Q: The target is phospholipase A2: MIMVKIYGRYCGPGWTAGKARAAKDTPKKAFFAVKPIDALDNACRSHDWRCKRDGGCTSNSDRLLANAADKVAKDPSESRETRIAARVIRDGIMIASRIRLE
The starting nanobody, numbered sequentially like the target, is: QVQLQESGGGLVQAGGSLRLSCVASGRTVSNDVMVWFRQAPGKERKFVAAILIGKTYYAESVKGRFTISRDNAKNTVHLQMNSLKPEDTAVYYCHSMNFALSEGYWGKGTQVTVSS

Predicted structure:
């Protein structure tokens, strides 16, 4: 069983709409019923949705998340905790994007 | 599919040190984001430290005192905890995450108790 909560309600594989379940196993209505806590969390939700819609994550969906996370990581108005989470997500998803392109 | 087993927790006096280990089995986790979280009673699980390929990250409250490291040959991640304080008391969880495989796993946790 894959259950991951890193940040907010949508960030992490197997963590969708505040519950320990994969995005692919979450009905569309339930998927969007829970409001993301901030911009980073919303970027994770968008990525989860793209992966569900596409039947898997792609280098493009990963790059979009990495770009959104990078903006959060560099935003001085965000808390230190949020900026650290954004850096971890950005760097982790960029590794995934490279693996998919190989 | 990945199993994580933490070890190295226990009771220690303030100012002391502990070294936590997280051994992964089921597949190689060298390309995973490996994370330590901790959870004090009645509180939310909180980020402590993370390690990627060539990069480490620390929560402000532990920076300078804790060191995360990875031994890929043993499929293991360590957390060296120095200058321990009572507020470091928590269950420490190892977490692995692979965005390419869309997989993430939690260990069962190891208790760390720091007495004054």
């Amino acid at each position: 069983m894959i259950m991951v909560k890193i940040y907010g309600r949508y960030c992490g594989p197997g963590w969708t709409a505040g519950k320990a379940r994969a995005a692919k196993d979450t009905p569309k209505k339930a998927f969007f019923a829970v409001k993301p806590i901030d911009a980073l969390d919303n970027a994770c939700r968008s990525h989860d949705w793209r992966c569900k819609r596409d039947g898997g994550c792609t280098s493009n969906s990963d790059r979009l998340l990495a770009n959104a996370a990078d903006k959060v990581a560099k935003d001085p108005s965000e808390s230190r905790e949020t900026r650290i989470a954004a850096r971890v997500i950005r760097d982790g998803i960029m590794i995934a994007s490279r693996i998919r392109l190989e | 599919q990945v199993q994580l087993q933490e070890s190295g927790g226990g009771l220690v006096q303030a100012g002391g040190s502990l070294r936590l280990s997280c051994v992964a089995s089921g597949r190689t986790v060298s390309n995973d984001v490996m994370v330590w979280f901790r959870q004090a009673p009645g509180k939310e699980r909180k980020f402590v430290a993370a390690i990627l390929i060539g990069k480490t990250y620390y929560a402000e409250s532990v920076k300078g005192r804790f060191t995360i490291s990875r031994d890929n040959a043993k499929n293991t991640v360590h957390l060296q905890m120095n200058s321990l304080k009572p507020e470091d008391t928590a269950v420490y969880y190892c977490h692995s995450m692979n965005f390419a495989l869309s997989e993430g796993y939690w260990g069962k946790g190891t208790q760390v108790t720091v007495s004054s």

A: All structures and outcomes here are computed, so every statement about binding is a prediction from a modelled interface, not a measurement.

Q: What does p.Thr28Ser/p.Ala100Leu do? The binder's Thr28, in CDR1, has no steady contact. Ala100, in CDR3, rests against the target's Ala96 and Ile99 and makes a backbone hydrogen bond to its Arg100.

A: The modelled interaction is about unchanged, so the starting design remains the reference, the best so far. Ser28 stays uninvolved, while Leu100 keeps alanine's contacts and also leans on Arg100, suggesting room for a larger side chain.

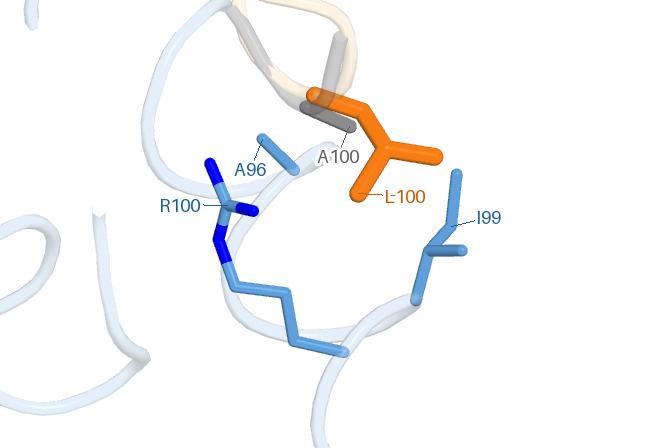
The p.Ala100Leu substitution beside Ala96, Ile99 and Arg100, with the old side chain gray, the new one orange and target residues blue. Each close-up shows one of several predicted models, with close polar atoms joined by dashes; only those that persist from model to model count as bonds in the text.

Q: In CDR2, Ile53 only grazes the target's Ile95. What about p.Ile53Arg?

A: The modelled interaction gets stronger, and this becomes the reference. Arg53 settles against Ile95, probably because its long hydrocarbon stem reaches farther than isoleucine can.

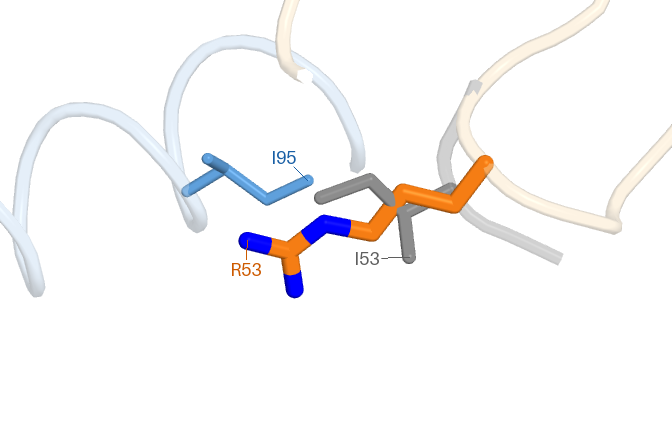
The p.Ile53Arg substitution beside the target's Ile95.

Q: Phe99, in CDR3, contacts the target's Pro13, Gly92 and Ile93, with a backbone hydrogen bond to Arg100. How does p.Phe99Ile fare?

A: The modelled interaction gets much weaker, and no reliable binding arrangement emerges. Isoleucine is hydrophobic too, but its branched shape probably cannot replace a flat ring lying over glycine.

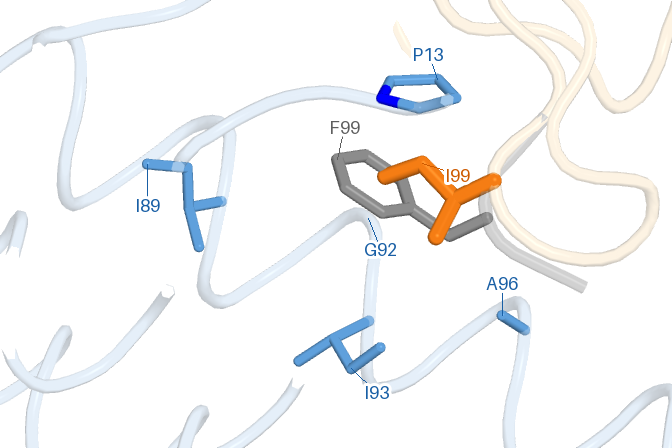
The p.Phe99Ile substitution with the target's Pro13, Gly92 and Ile93.

Q: And p.Tyr57Ser? This CDR2 tyrosine lies against the target's Arg87 and Val88 and hydrogen-bonds to Asp91.

A: It greatly weakens the modelled interaction, leaving the binder's placement uncertain. Serine retains a hydroxyl but likely lacks the reach and surface for those contacts.

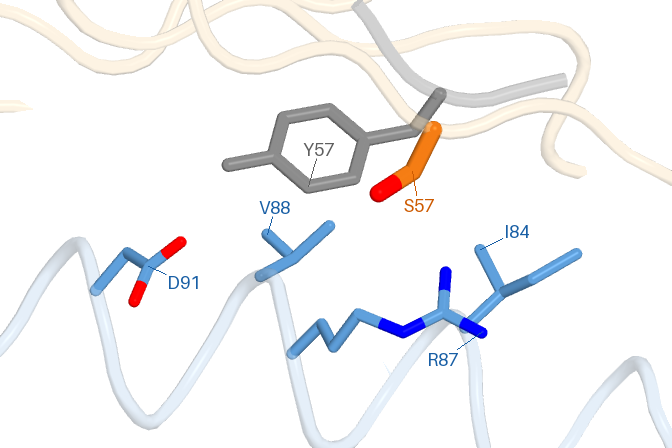
The p.Tyr57Ser substitution with the target's Arg87, Val88 and Asp91.

Q: Ser102, in CDR3, brushes the target's Pro13 and Cys57. What happens with p.Ser102Asp?

A: The modelled interaction holds roughly level, and the reference stays. Asp102 only skims Pro13, Gly14, Ala22 and Ala23, so its charge apparently finds no partner.

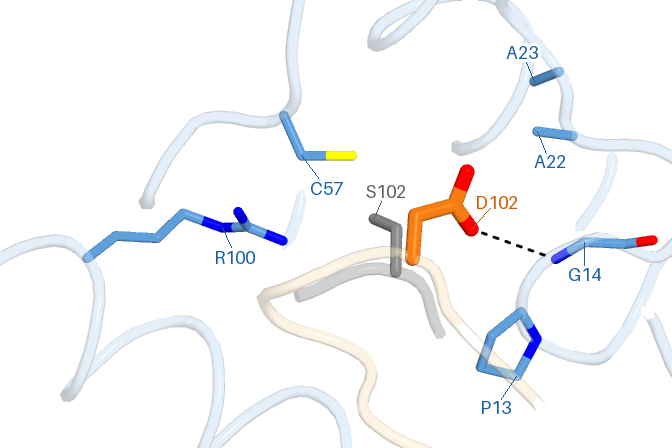
The p.Ser102Asp substitution near the target's Pro13, Gly14, Ala22, Ala23 and Cys57.

Q: What about p.Glu103Leu/p.Gly104Ala, at CDR3 positions that both lightly touch the target's Pro13?

A: The modelled interaction gets weaker. Leu103 remains peripheral, Ala104 presses against Pro13, and the binder's Tyr57 adds packing against Asp91. These contacts do not explain the loss. Glycine's flexibility may matter, but neither substitution is isolated.

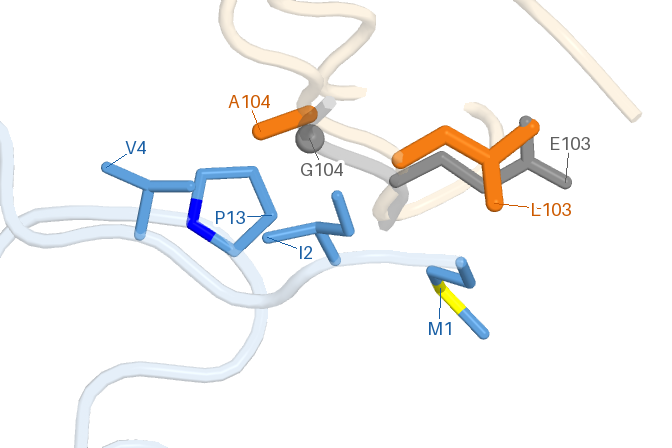
The p.Glu103Leu/p.Gly104Ala substitutions with the target's Ile2, Val4 and Pro13.

Q: Leu52, in CDR2, sits against the target's Asp91 and Ile95, and Ala100 still meets Ala96, Ile99 and Arg100. What does p.Leu52Tyr/p.Ala100Pro do?

A: The modelled interaction becomes far weaker, with no dependable placement. Tyrosine may crowd the target's helix, or proline may distort CDR3 and disrupt its backbone hydrogen bond.

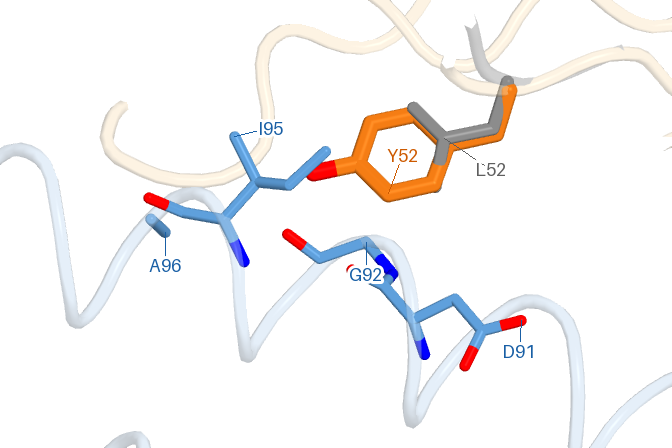
The p.Leu52Tyr substitution, laid onto the reference's pose, near the target's Asp91, Gly92 and Ile95.

Q: Met97, in CDR3, contacts the target's Ile6 and Pro13. How does p.Met97His/p.Ala100Tyr fare, again replacing that alanine?

A: This pair strengthens the modelled interaction and becomes the reference, retaining Arg53. His97 adds Gly12 to methionine's contacts, while Tyr100 covers Ala96, Ile99 and Arg100 without the backbone hydrogen bond. The binder's Phe99 trades Pro13 for Ile89, and its Trp106 hydrogen-bonds to Val4's backbone. The new rings plausibly fit the surface better, though their separate shares are unknown.

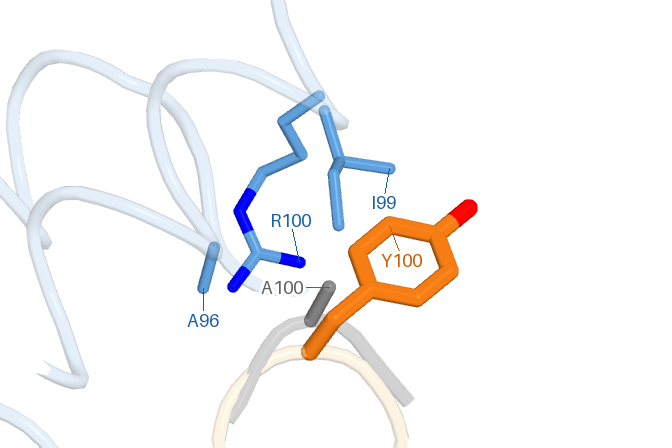
The p.Ala100Tyr substitution with the target's Ala96, Ile99 and Arg100.

Q: What about p.Leu52Met alone, where leucine meets the target's Asp91 and Ile95?

A: The modelled interaction gets weaker. Met52 keeps both contacts and adds Gly92, but the binder's framework Phe37 loses Ile6. Compact leucine may seat the binder better than a longer side chain.

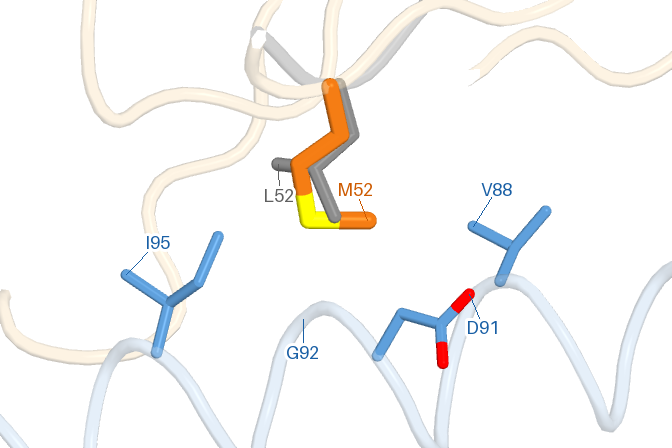
The p.Leu52Met substitution with the target's Asp91, Gly92 and Ile95.

Q: Phe99 now lies against the target's Ile89, Gly92 and Ile93, while Ser102 grazes Pro13. What does p.Phe99Ser/p.Ser102Ile do?

A: It makes the modelled interaction much weaker, and no convincing arrangement forms. Losing the ring is the likelier cause, given the earlier isoleucine at 99, although Ile102 could contribute.

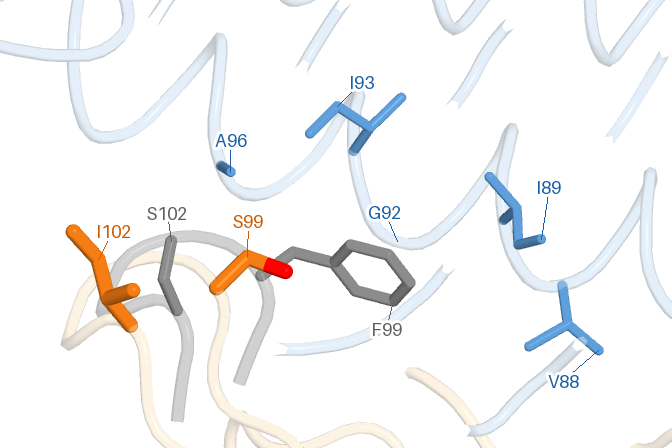
The p.Phe99Ser/p.Ser102Ile substitutions, laid onto the reference's pose, with the target's Ile89, Gly92 and Ile93.

Q: And p.Phe99Met, at that same patch of the target?

A: Again the modelled interaction gets far weaker, without a trustworthy placement. Even a flexible hydrophobic chain falls short, suggesting that the ring's shape matters.

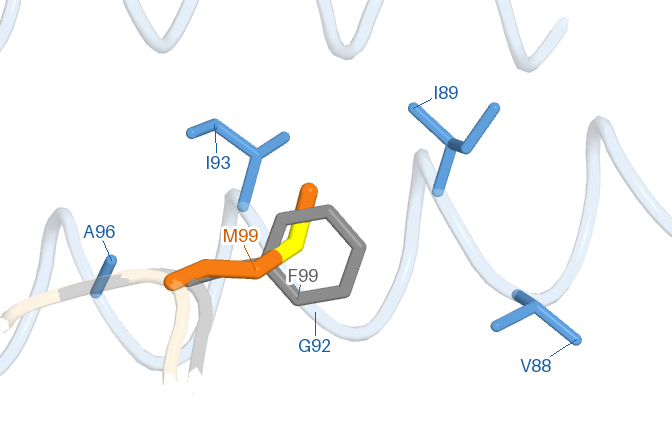
The p.Phe99Met substitution with the target's Ile89, Gly92 and Ile93.

Q: Tyr100 covers the target's Ala96, Ile99 and Arg100. What happens with p.Tyr100His?

A: The modelled interaction weakens. His100 keeps Ala96 and Ile99 and restores the backbone hydrogen bond, but no longer lies against Arg100. Tyrosine's larger ring probably suits this spot better. Contact with Arg100 alone seems insufficient, since leucine made it without a clear gain.

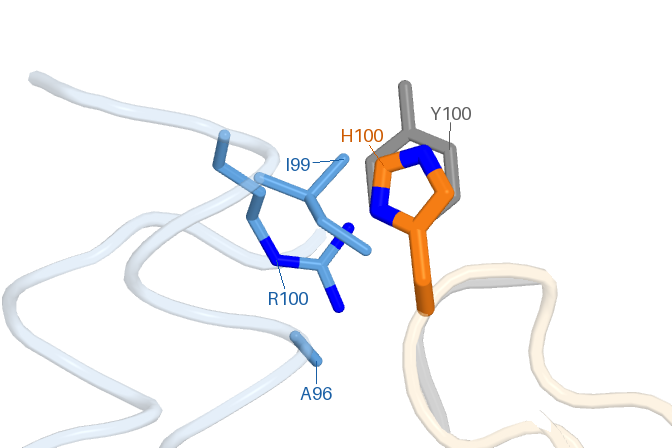
The p.Tyr100His substitution with the target's Ala96, Ile99 and Arg100.

Q: How does p.Tyr57Asn fare, replacing the ring that meets the target's Arg87, Val88 and Asp91?

A: The modelled interaction gets much weaker. The binder adopts a different pose, with Asn57 touching Arg98 and hydrogen-bonding to its backbone. A small polar group apparently cannot hold the original site.

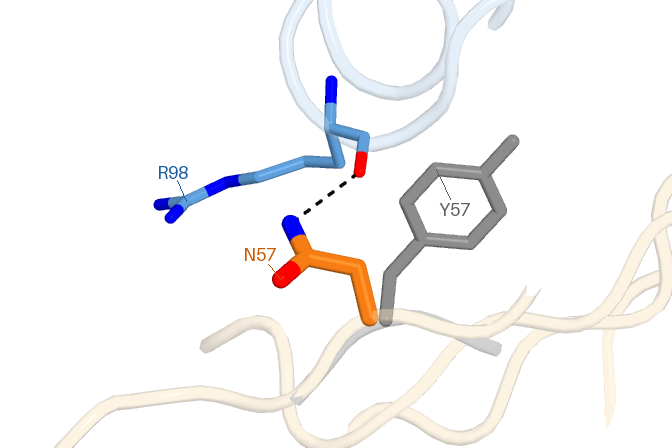
The p.Tyr57Asn substitution near the target's Arg98, with the old binder laid onto the new pose.

Q: Phe99 and Tyr100 together span the target from Ile89 to Arg100. What about p.Phe99Gly/p.Tyr100Arg?

A: The modelled interaction is far weaker, and the binder finds no reliable position. Glycine leaves the hydrophobic patch uncovered, and arginine may repel the target's Arg100. Losing Phe99 could suffice by itself.

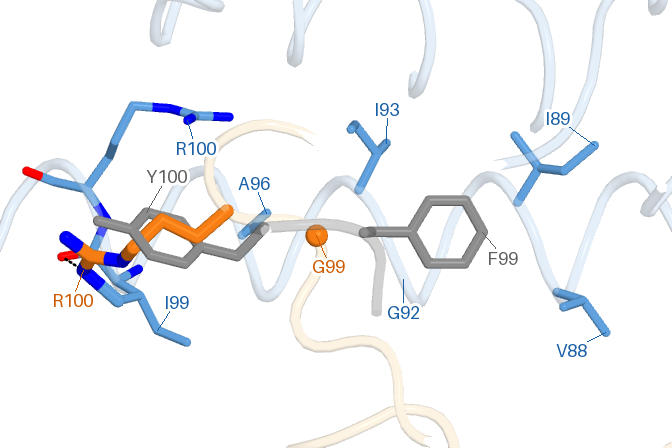
The p.Phe99Gly/p.Tyr100Arg substitutions with the target's Ile89, Gly92, Ile93, Ala96, Ile99 and Arg100.

Q: What does p.Tyr57Arg/p.Tyr100Phe do, changing the tyrosines beside the target's Arg87 and Arg100, respectively?

A: It greatly weakens the modelled interaction. In a different pose, Arg57 contacts Ile99 and Leu101 and hydrogen-bonds to Ile99's backbone, while Phe100 meets Ile2. Losing Tyr57 is the likely cause, so this says little about phenylalanine at 100.

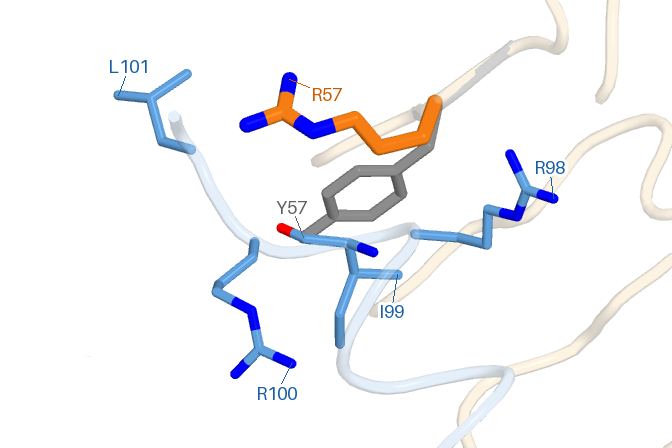
The p.Tyr57Arg substitution near the target's Ile99 and Leu101, with the old binder laid onto the new pose.

Q: Val33, in CDR1, rests against the target's Val88, and Gly104 brushes Pro13. What happens with p.Val33Ala/p.Gly104Glu?

A: The modelled interaction gets much weaker, and the pose shifts. Ala33 hardly reaches Val88, Glu104 presses on Pro13, and the binder's His97 loses Gly12 and Pro13. A gap at 33, crowding at 104, or both could be responsible.

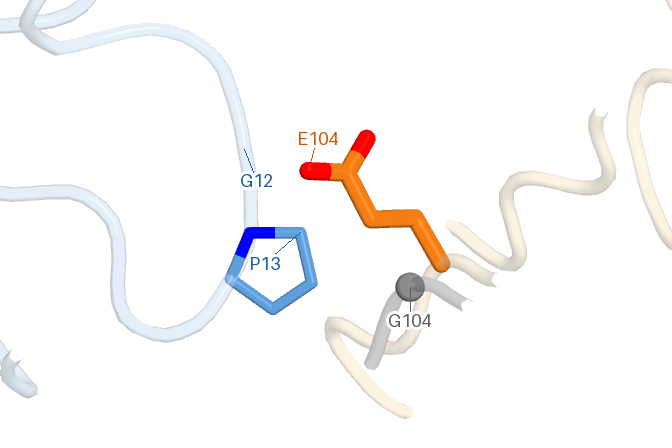
The p.Gly104Glu substitution beside the target's Gly12 and Pro13.

Q: And p.Tyr57Lys/p.Tyr58Arg? Tyr57 engages the target's Arg87, Val88 and Asp91, while its CDR2 neighbour Tyr58 skims Ile84.

A: The result is a far weaker modelled interaction. The binder sits differently, with Lys57 against Ile99 and Glu102 and hydrogen-bonded to Glu102's backbone, and Arg58 grazing Glu102. Tyr57's loss probably dominates, although added positive charge may also suit this arginine-rich helix poorly.

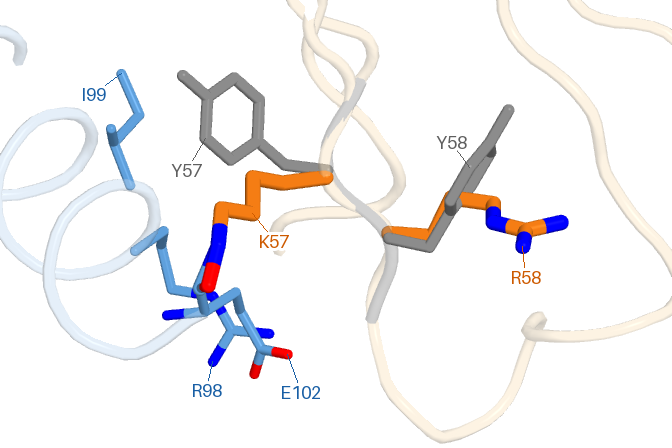
The p.Tyr57Lys/p.Tyr58Arg substitutions near the target's Ile99 and Glu102, with the old binder laid onto the new pose.

Q: What about p.Val33Met, where valine meets the target's Val88?

A: The modelled interaction gets much weaker. Met33 still touches Val88, and the binder's His95 and Tyr105 pick up Val4 and Ile2, respectively. However, its Phe37 loses Ile6, His97 loses Gly12, and Trp106 loses its hydrogen bond to Val4. Extra length at 33 seems to unsettle contacts elsewhere.

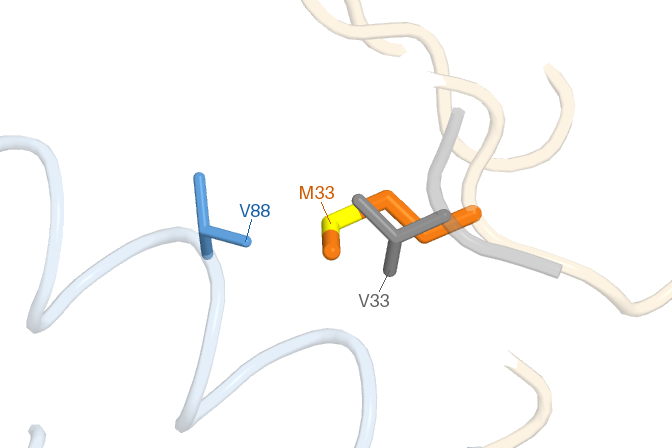
The p.Val33Met substitution beside the target's Val88.

Q: Which design comes out best overall?

A: The one carrying p.Ile53Arg/p.Met97His/p.Ala100Tyr. Its modelled interaction is much stronger than the starting design's, though the predicted interface is only moderately certain.
Its sequence is: QVQLQESGGGLVQAGGSLRLSCVASGRTVSNDVMVWFRQAPGKERKFVAAILRGKTYYAESVKGRFTISRDNAKNTVHLQMNSLKPEDTAVYYCHSHNFYLSEGYWGKGTQVTVSS

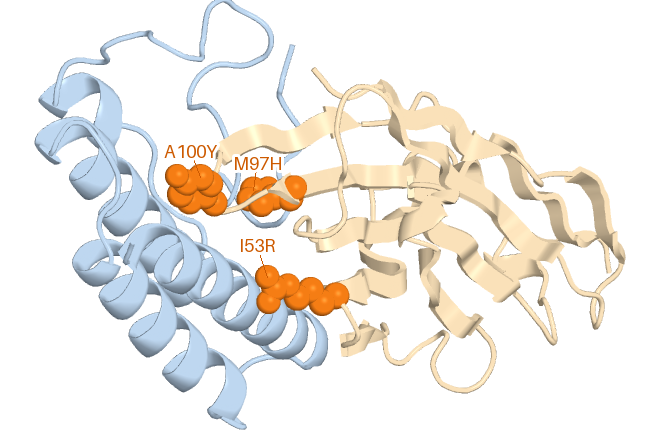
The whole final complex, with the target pale blue, the binder pale orange and the side chains of p.Ile53Arg/p.Met97His/p.Ala100Tyr as orange spheres.

Q: What does this target want from a binder?

A: The predictions favor aromatic rings along the target's helical surface from Arg87 to Arg100. The binder's Phe99 covers Ile89, Gly92 and Ile93, and its Tyr57 lies on Arg87 and Val88 while hydrogen-bonding to Asp91. Every variant replacing either has a much weaker modelled interaction.

Around these anchors, they favor tyrosine over histidine at binder position 100, compact hydrophobic residues at 33 and 52, and arginine's reach at 53, despite the target's nearby Arg98. The binder's Lys55 forms a salt bridge with Asp91. On the target's N-terminal loops, His97 meets Ile6, Gly12 and Pro13, supported by framework Phe37 against Ile6 and Trp106 against Val4.

They argue against removing either anchor ring, lengthening 33 or 52 and, more tentatively, replacing Gly104. An added contact is a poor guide by itself, especially when it displaces others.